Refining a Small Helical Binder for an Rgg-Type Regulator

The target is the C-terminal domain of an HTH-type transcriptional regulator Rgg from Ligilactobacillus. Rgg proteins are bacterial transcription regulators, many of which respond to small peptides.

Target sequence: MAKFEKIDTWTKFDLFLLNNILYFFDLDIAISIAQMALQAIEANYPHLLRLKSALIENCSFLLITNNDFSPSKSLDKKEIPLYKNLFQFDSLNTAYAFLALCEKNFATAEKYRDILQQMGAHVSANDVAKEINRIRSLEN

The binder is a 79-residue helical minibinder.

Starting binder sequence: MSREELEALLEELEEVLGRLESKEEAEEFLSNPEKRQQLNEIARRFVEAAKSPEGRAILLEAARIIMAFLERIEELLSS

Backbone model:
């Protein structure tokens, strides 16, 4: 049995580890872990912008996949200035697409999907395309 | 949760993950819905425990165990 010790907060390496195992779990559990990790980074490491960006991106994607549109929209709005500052244009256009989807603006989401395709960001474009189709079918 | 309950939760995790020794066992694990359900139930208990500093340590230890397990699966699937 591994000996454990009291931890008041997770280290940055702990947060990296937690971020890597998110997709092992069911969606509701992954969201819970991602939100806890995001709260920890905001409280203790707000200056580690790339780690924060990765956590927010994963948390936003988990939330929209779970149809938690209001919290996903809130994170999308928060992450857009961060992506601009970091020049993460694939993530930026993905965030614009998901923000539009949280508002059921399919035309705008399709515009950003097409931008991602033209940029060569094919994985991101496919993720956006899948969510467009899925969310559109929920409306029907 | 008491310390004893937290340690028991780690033991439950290790028991459900088991020790994989072949590609076939890794493939069986990945396709086993009962194992997935057991792991997610254990994970919910870890998330609840993480509300305390002791539980945060236990969730982190669980994450280390899971990461090592996933590395083992990747190793077996590549063999």
């Amino acid at each position: 049995m591994a000996k454990f010790e009291k931890i008041d907060t997770w280290t940055k390496f702990d947060l990296f580890l937690l971020n890597n195992i998110l997709y092992f779990f069911d969606l509701d559990i992954a969201i819970s872990i991602a939100q806890m990790a995001l709260q920890a980074i905001e409280a203790n490491y707000p200056h580690l912008l790339r780690l924060k960006s990765a956590l927010i991106e994963n948390c936003s994607f988990l939330l929209i996949t779970n149809n938690d549109f209001s919290p996903s929209k809130s994170l999308d709005k928060k992450e857009i200035p961060l992506y601009k500052n970091l020049f993460q244009f694939d993530s930026l256009n993905t965030a614009y697409a998901f923000l539009a989807l949280c508002e059921k603006n399919f035309a705008t989401a399709e515009k950003y999907r097409d931008i991602l395709q033209q940029m060569g960001a094919h994985v991101s474009a496919n993720d956006v395309a899948k969510e467009i189709n899925r969310i559109r079918s929920l409306e029907n | 949760m008491s310390r004893e309950e937290l340690e028991a939760l780690l033991e439950e995790l290790e028991e459900v993950l088991g020790r994989l020794e072949s590609k076939e066992e890794a493939e069986e694990f990945l396709s086993n819905p009962e194992k997935r359900q057991q792991l997610n139930e254990i994970a919910r208990r870890f998330v609840e425990a993480a509300k305390s500093p002791e539980g945060r340590a236990i969730l982190l230890e669980a994450a280390r165990i899971i990461m090592a397990f996933l590395e083992r699966i990747e190793e077996l699937l590549s063999s």

The site on the target is a run of helices with a loop at each edge. Its greasy part includes Leu17, Leu18, Ile21, Phe24, Ile29, Ile33 and Met36, with Trp10 and Phe25 on the loops. Around this lie acidic residues: Asp8, Asp14, Asp26 and Asp28. The binder covers the site mainly with its third and fourth helices. Binder Arg36, Asn40 and Arg44 face the acidic edge near Phe25, while binder Arg56, Leu59, Leu60, Met67 and Leu70 run along the greasy surface from Trp10 to Phe24. Both the structures and the effects described here are computed, the effects by comparing a prediction model's interface scores, and nothing has been measured. Each candidate is compared with the current lead, which at first is the starting binder.

The first candidate carries E54I/R56E/M67I, all on the binder's fourth helix. In the starting binder, Glu54 touches target Phe4, and Met67 rests on target Leu17 and Ile21. Arg56 does more: its side chain hydrogen-bonds to the backbone of target Ile7 and Asp8, its own backbone bonds to Trp10, and it lies against Trp10. In this model, E54I/R56E/M67I appears to leave the binder worse at binding the target, so the starting binder remains the current lead. The new side chains are not placed reliably, so their contacts cannot be read. One likely factor is that R56E puts a negative charge near target Asp8, but the three substitutions are not separated.

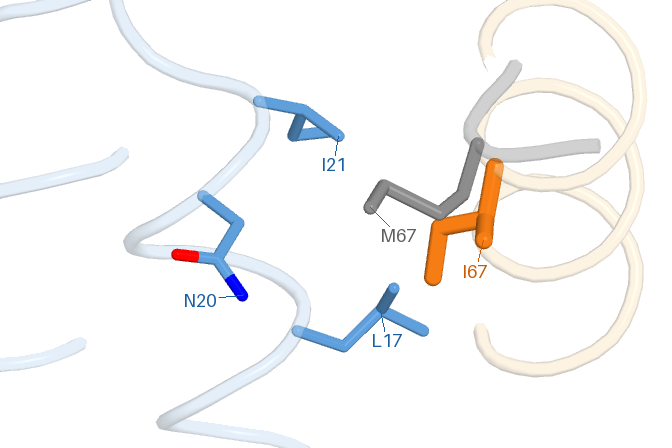
M67I on the binder, with the old side chain in gray, the new one in orange and target Leu17, Asn20 and Ile21 in blue. In every panel, a dashed line is a polar contact in that particular model; the discussion ignores those that don't recur across predictions.

The next candidate is R56Y/A57N/E61V. Arg56 has the contacts just described, Ala57 sits against target Phe4 and Ile7, and Glu61 has no steady contact with the target. Under the R56Y/A57N/E61V variant, interaction with the target is predicted to be disfavoured, and the lead stays as it was. Tyr56 now meets target Ala40, while Asn57 and Val61 have no lasting contact. Binder Glu7 and Pro53 also lose contacts with the target's first residues, including a backbone hydrogen bond from Pro53 to Ile7. The loss of the arginine's charge and hydrogen bonds probably contributes, though its share is unknown.

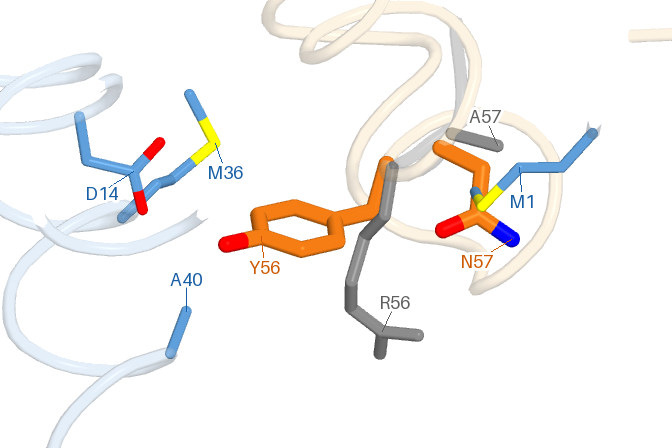
R56Y and A57N on the binder, drawn with target Met1, Asp14, Met36 and Ala40.

The candidate L59F/L60M/L70Q changes three leucines on the fourth helix. Leu59 touches target Trp10 and Leu18, Leu60 touches Asp14, and Leu70 lies against Phe24. The predicted outcome of L59F/L60M/L70Q is a gain in binding to the target, and all three substitutions are carried forward in a new current lead. Phe59 keeps its old contacts and adds target Ile33. Met60 now reaches Trp10, Asp14, Leu17 and Leu18. Gln70 stays on Phe24 and hydrogen-bonds to the backbone of Asn20. Binder Arg44 gives up a salt bridge with Asp26. The larger greasy contact and the added hydrogen bond are plausible reasons, but the substitutions arrive together and cannot be ranked.

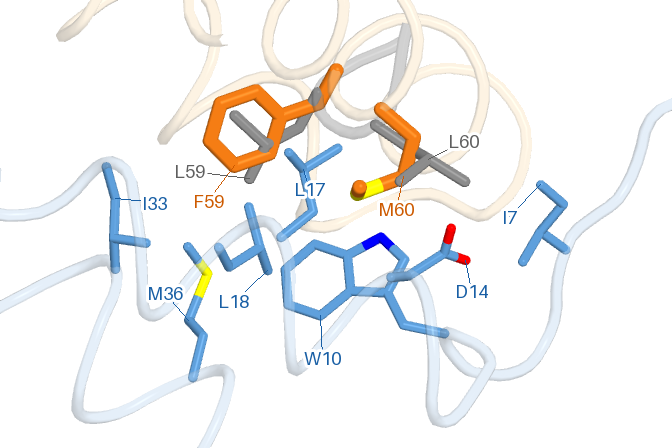
L59F and L60M on the binder, drawn with target residues including Trp10, Asp14, Leu18 and Ile33.

The next candidate is R3K/Q70N. Arg3, on the first helix, has no steady contact with the target in the current lead, and Gln70 has the two contacts just gained. With R3K/Q70N installed, the binder is expected to prove a far inferior binder, so neither substitution is kept. Lys3 is as idle as Arg3 was. Asn70 still touches Phe24 but no longer hydrogen-bonds to Asn20, and binder Phe69 loses its contact with Phe24. Asparagine is shorter than glutamine, which may be why the hydrogen bond is lost.

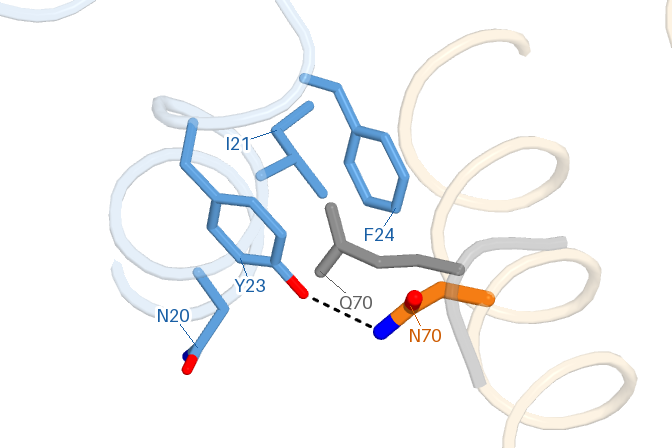
Q70N on the binder, drawn with target Asn20, Ile21, Tyr23 and Phe24.

R36Q is tested alone. Arg36, on the third helix, hydrogen-bonds through its side chain to the backbone of target Phe25 and forms a salt bridge with Asp26. The binder bearing R36Q is predicted to engage the target less tightly than the current lead does, and Arg36 stays. Gln36 makes only faint contact with Phe24. Glutamine is neutral, so it cannot form a salt bridge with Asp26, and that is the likeliest reason for the loss.

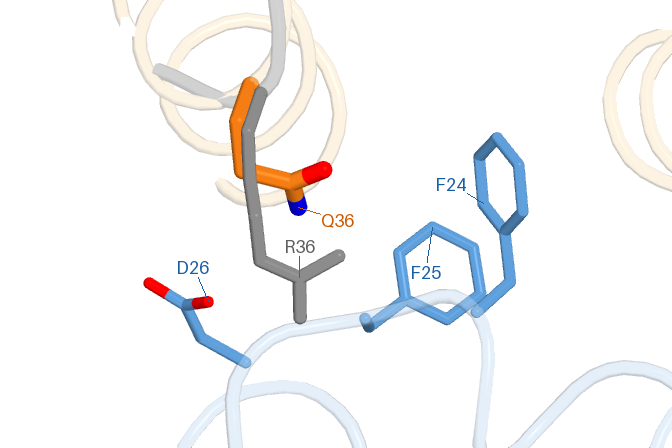
R36Q on the binder, drawn with target Phe24, Phe25 and Asp26.

The candidate R56L/A57I puts two greasy residues side by side on the fourth helix. Arg56 still bonds to the backbone of target Ile7 and Asp8 and lies on Trp10, while Ala57 touches Ile7. The modeled complex suggests that R56L/A57I, versus the current lead, greatly loosens binding to the target, so both positions revert. Neither new side chain is placed with confidence. Leucine has no charge and cannot hydrogen-bond through its side chain, which probably hurts at position 56, though the effect of A57I is not isolated.

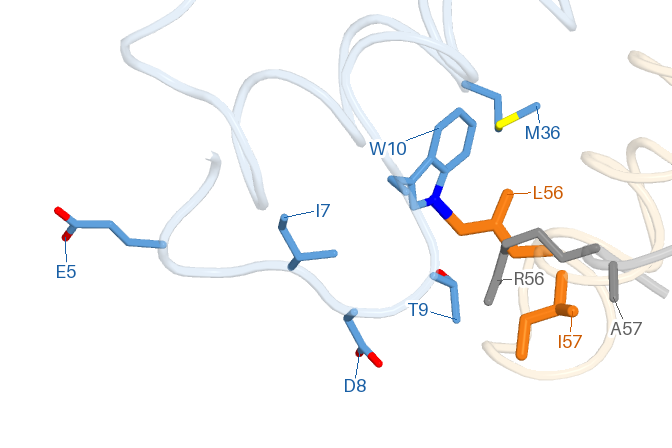
R56L and A57I on the binder, drawn with target residues including Ile7, Asp8, Trp10 and Met36.

The next candidate is N40D/M67I. Asn40, on the third helix, hydrogen-bonds to both the backbone and the side chain of target Asp26 and also touches Ile29. Met67 rests on Leu17, Asn20 and Ile21. In this model, N40D/M67I appears to leave the binder far worse at binding the target, and the lead is unchanged. Asp40 sits close to Asp26, and the two negative charges likely repel. Ile67 keeps Leu17 and Ile21 but loses Asn20, and contacts from binder Pro53 and Arg56 to the target's early residues also disappear.

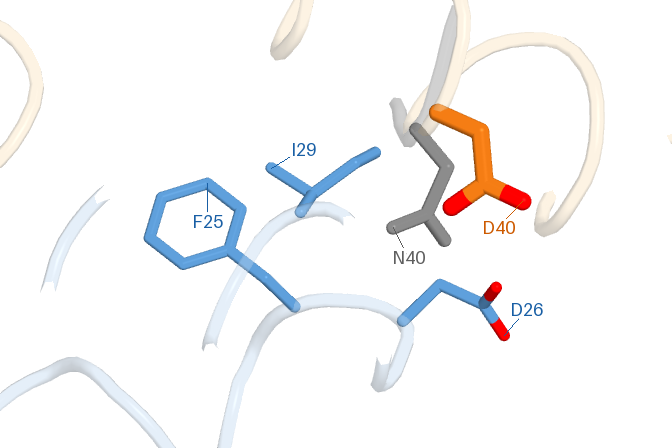
N40D on the binder, drawn with target Phe25, Asp26 and Ile29.

The candidate N40R/R56Y alters the same asparagine, with its hydrogen bonds to Asp26, and the same arginine, with its contacts at Ile7, Asp8 and Trp10. Under the N40R/R56Y variant, interaction with the target is predicted to be strongly disfavoured, so both original residues remain. The model gives no dependable placement for either new side chain. A positive charge at position 40 might have been expected to suit Asp26, so charge alone does not explain the result. The loss of arginine at position 56 may contribute.

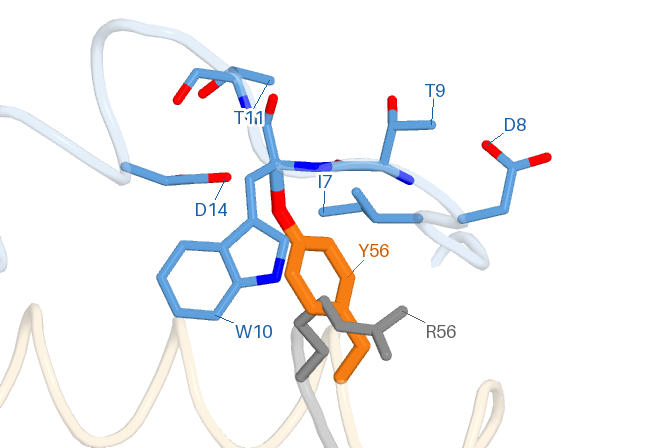
R56Y on the binder, drawn with target residues including Ile7, Asp8, Trp10 and Asp14.

The candidate L39Y/F59L/R64F spans two helices. Leu39 lies on target Phe24, Phe59 on Trp10, Leu18 and Ile33, and Arg64 on Leu17. The predicted outcome of L39Y/F59L/R64F is a loss of binding to the target, and the lead stands. Tyr39 touches both Phe24 and Phe25, and Phe64 touches Phe13 and Leu17, yet Leu59 keeps only Trp10. The smaller leucine gives up greasy contact, which may outweigh what the other two positions add.

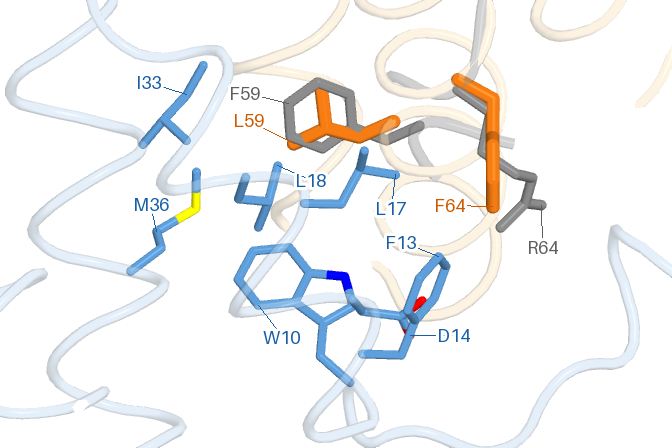
F59L and R64F on the binder, drawn with target residues including Trp10, Phe13, Leu17 and Ile33.

The next candidate is R3K/F59W/Q70E. Arg3 is still without steady contact, Phe59 covers Trp10, Leu18 and Ile33, and Gln70 bonds to the backbone of Asn20 and touches Phe24. With R3K/F59W/Q70E installed, the binder is expected to prove a far inferior binder, and nothing is carried forward. None of the three new side chains is placed confidently, so the contacts do not explain the result. Tryptophan is bulkier than phenylalanine and may fit poorly, but that is only a guess.

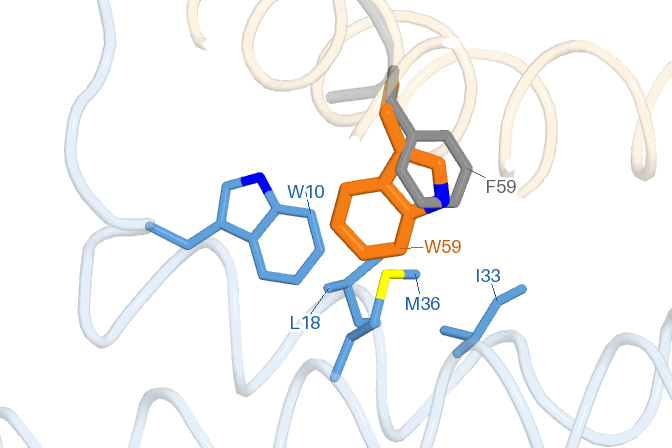
F59W on the binder, drawn with target Trp10, Leu18, Ile33 and Met36.

I66V is tested alone. Ile66, on the fourth helix, sits against target Ile21, Phe24 and Phe25. The binder bearing I66V is predicted to engage the target more tightly than the current lead does, so Val66 is carried forward. Val66 touches the same three residues. Elsewhere, binder Leu39 gains Phe25, while Val47 loses Ile33 and Pro53 loses Lys6 and Ile7. These contacts do not account for the gain. They show only that the slightly smaller side chain is tolerated there.

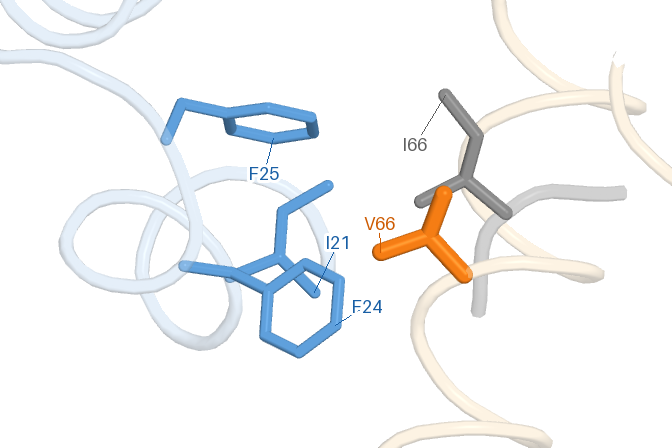
I66V on the binder, drawn with target Ile21, Phe24 and Phe25.

The candidate R44E/F59Q/A63G touches both main helices. Arg44 forms a salt bridge with target Asp28 and rests on Ile29. Phe59 covers Trp10, Leu18, Ile33 and Met36, and Ala63 lightly grazes Leu17, Leu18 and Ile21. The modeled complex suggests that R44E/F59Q/A63G, versus the current lead, greatly loosens binding to the target, and all three positions revert. No new side chain has a reliable placement. R44E swaps a favorable charge for one that matches Asp28, and F59Q puts a polar group on a greasy patch. Either could be responsible.

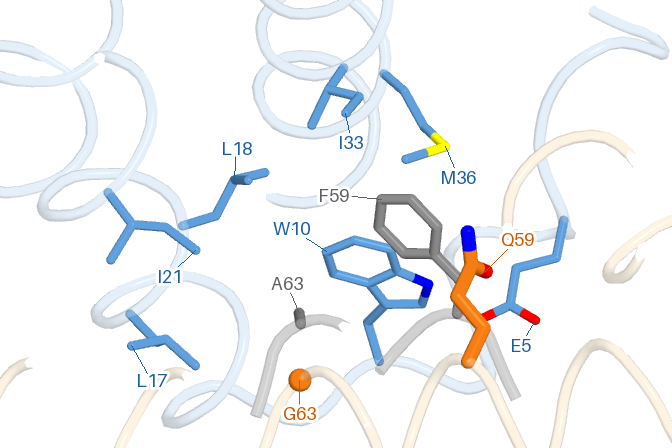
F59Q and A63G on the binder, drawn with target residues including Trp10, Leu17, Leu18 and Ile33.

The next candidate is F59I/M60Q. Phe59 has the contacts just listed, and Met60 lies on target Trp10, Asp14 and Leu18. In this model, F59I/M60Q appears to leave the binder far worse at binding the target, so Phe59 and Met60 stay. The new side chains are again poorly defined. Isoleucine lacks the aromatic ring and glutamine is more polar than methionine, so a weaker greasy contact is a reasonable suspicion for the pair.

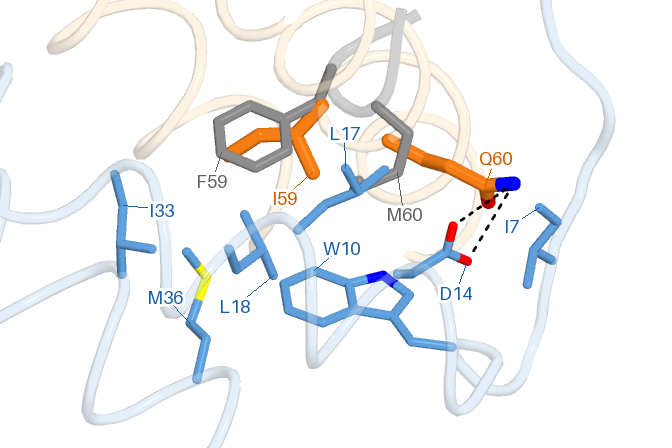
F59I and M60Q on the binder, drawn with target residues including Trp10, Asp14, Leu18 and Met36.

F69L is tested alone. Phe69, near the end of the fourth helix, touches target Phe24. Under the F69L variant, interaction with the target is predicted to be essentially unaffected, and Phe69 is retained. Leu69 still touches Phe24, and binder Val47 and Pro53 pick up contacts with Ile33, Lys6 and Ile7. Both side chains are greasy, which is probably enough for this contact.

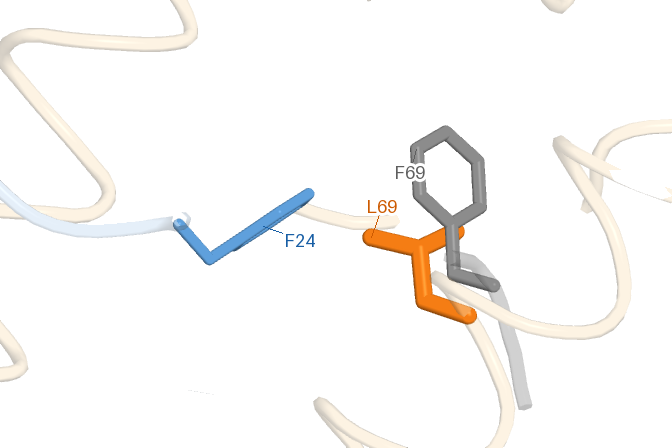
F69L on the binder, drawn with target Phe24.

The candidate N40L/Q70I replaces two polar residues with greasy ones. Asn40 bonds to the backbone and side chain of target Asp26, and Gln70 bonds to the backbone of Asn20. The predicted outcome of N40L/Q70I is a large loss of binding to the target, so both polar residues stay. The new side chains are not confidently placed. Neither can hydrogen-bond, which is the likely problem, although the two effects are not separated.

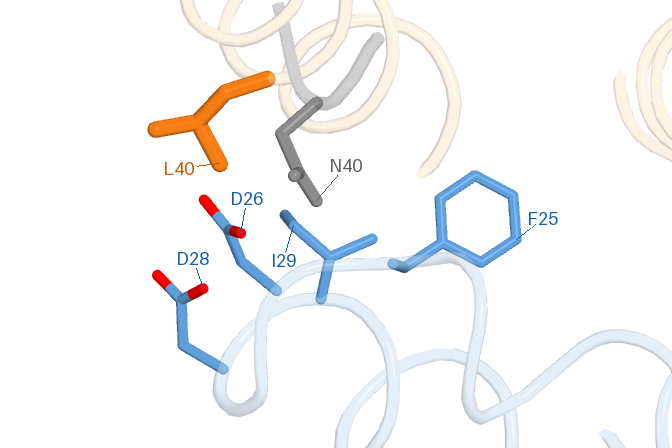
N40L on the binder, drawn with target Phe25, Asp26, Asp28 and Ile29.

The next candidate is R19N/R56K. Arg19, on a loop, has no steady contact with the target. In the current lead, Arg56 lies against Trp10 and bonds to it through its own backbone. With R19N/R56K installed, the binder is expected to prove an equivalent binder, and neither substitution is kept. Asn19 also stays clear of the target. Lys56 keeps both Trp10 contacts and touches Ile7 and Asp8. Lysine preserves the positive charge, which may be why this swap is tolerated.

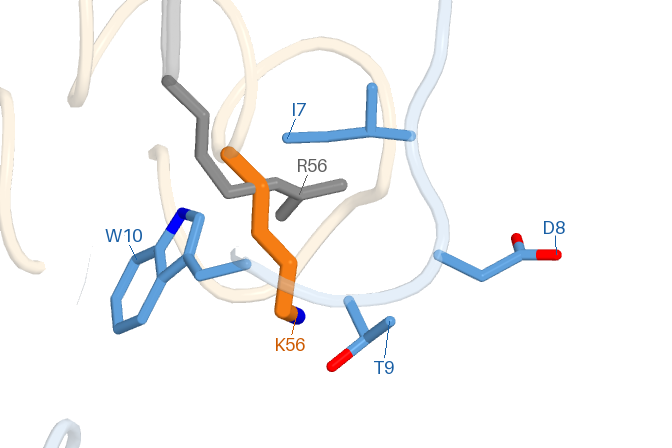
R56K on the binder, drawn with target Ile7, Asp8, Thr9 and Trp10.

The candidate L39V/S78A pairs Leu39, which touches target Phe24 and Phe25, with Ser78, which has no steady contact near the end of the binder. The binder bearing L39V/S78A is predicted to engage the target more tightly than the current lead does, so both substitutions are carried forward. Val39 keeps the same two contacts, and Ala78 has none. Elsewhere, binder Leu17 gains Phe24, Arg36 regains its hydrogen bond to the backbone of Phe25, and Val47 gains Ile33. These gains fit the outcome, but nothing shows which substitution brings them about.

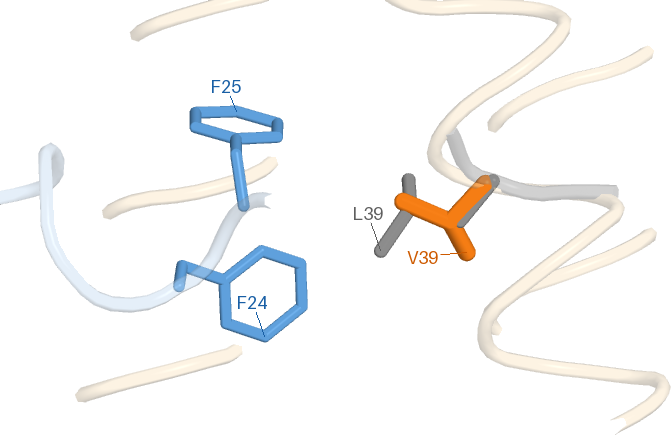
L39V on the binder, drawn with target Phe24 and Phe25.

The next candidate is F29L/A63F. Phe29, on the second helix, barely meets target Phe24, and Ala63 lightly grazes Leu17, Leu18 and Ile21. The modeled complex suggests that F29L/A63F, versus the current lead, greatly loosens binding to the target, and both positions revert. Leu29 has no steady contact, while Phe63 lands on Trp10 and Asp14. The whole binder shifts, and Arg36 trades its polar contacts for Phe24. The much larger side chain at position 63 is a likely cause, though F29L is not ruled out.

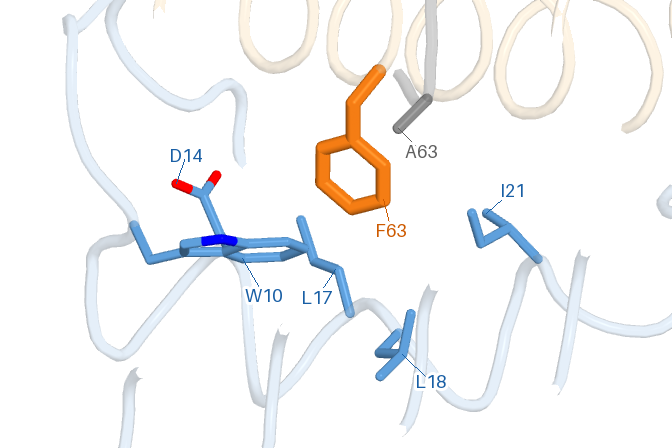
A63F on the binder, drawn with target residues including Trp10, Asp14, Leu17 and Leu18.

The best design overall is therefore the starting binder with L39V/L59F/L60M/I66V/L70Q/S78A, and it is predicted to bind far better than the start.

Final binder sequence: MSREELEALLEELEEVLGRLESKEEAEEFLSNPEKRQQVNEIARRFVEAAKSPEGRAIFMEAARIVMAFQERIEELLAS

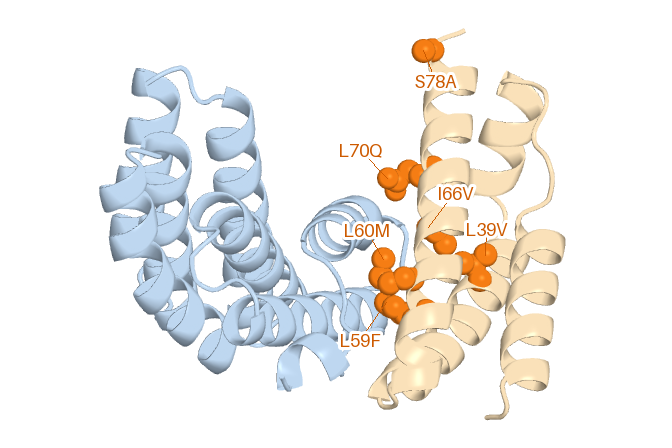
The whole final complex, with the target in pale blue, the binder in pale orange and the side chains that differ from the start as orange spheres.

What does this target want from a binder? At its acidic edge, the predictions favor positive or hydrogen-bonding side chains. Arg36 pairs with target Asp26, and removing its charge alone costs binding. Asn40 also bonds to Asp26, and acidic, basic and greasy replacements all coincide with large losses, always alongside another substitution. Arg44 pairs with Asp28, and its one acidic replacement, also in company, fares far worse. Near Trp10, position 56 seems to need a positive charge: lysine is tolerated, while glutamate, tyrosine and leucine all appear in losing combinations.

Across the greasy center, phenylalanine at 59 looks best. Leucine, isoleucine, tryptophan and glutamine all fare worse there, each with partners. Methionine at 60 suits the surface beside it, and its only replacement, glutamine, loses in combination. Small greasy valines at 39 and 66 are favored, with firmer support at 66, where the change is tested alone. Position 63 is best left as alanine, since glycine and phenylalanine both appear in losing sets. Methionine at 67 is the safer choice over isoleucine. Position 69 accepts phenylalanine or leucine. At 70, glutamine's hydrogen bond to the backbone of Asn20 appears valuable, as asparagine, glutamate and isoleucine all coincide with large losses.

The predictions advise against acidic side chains facing Asp26 or Asp28, polar ones over the greasy center, and bulk where the helices sit close.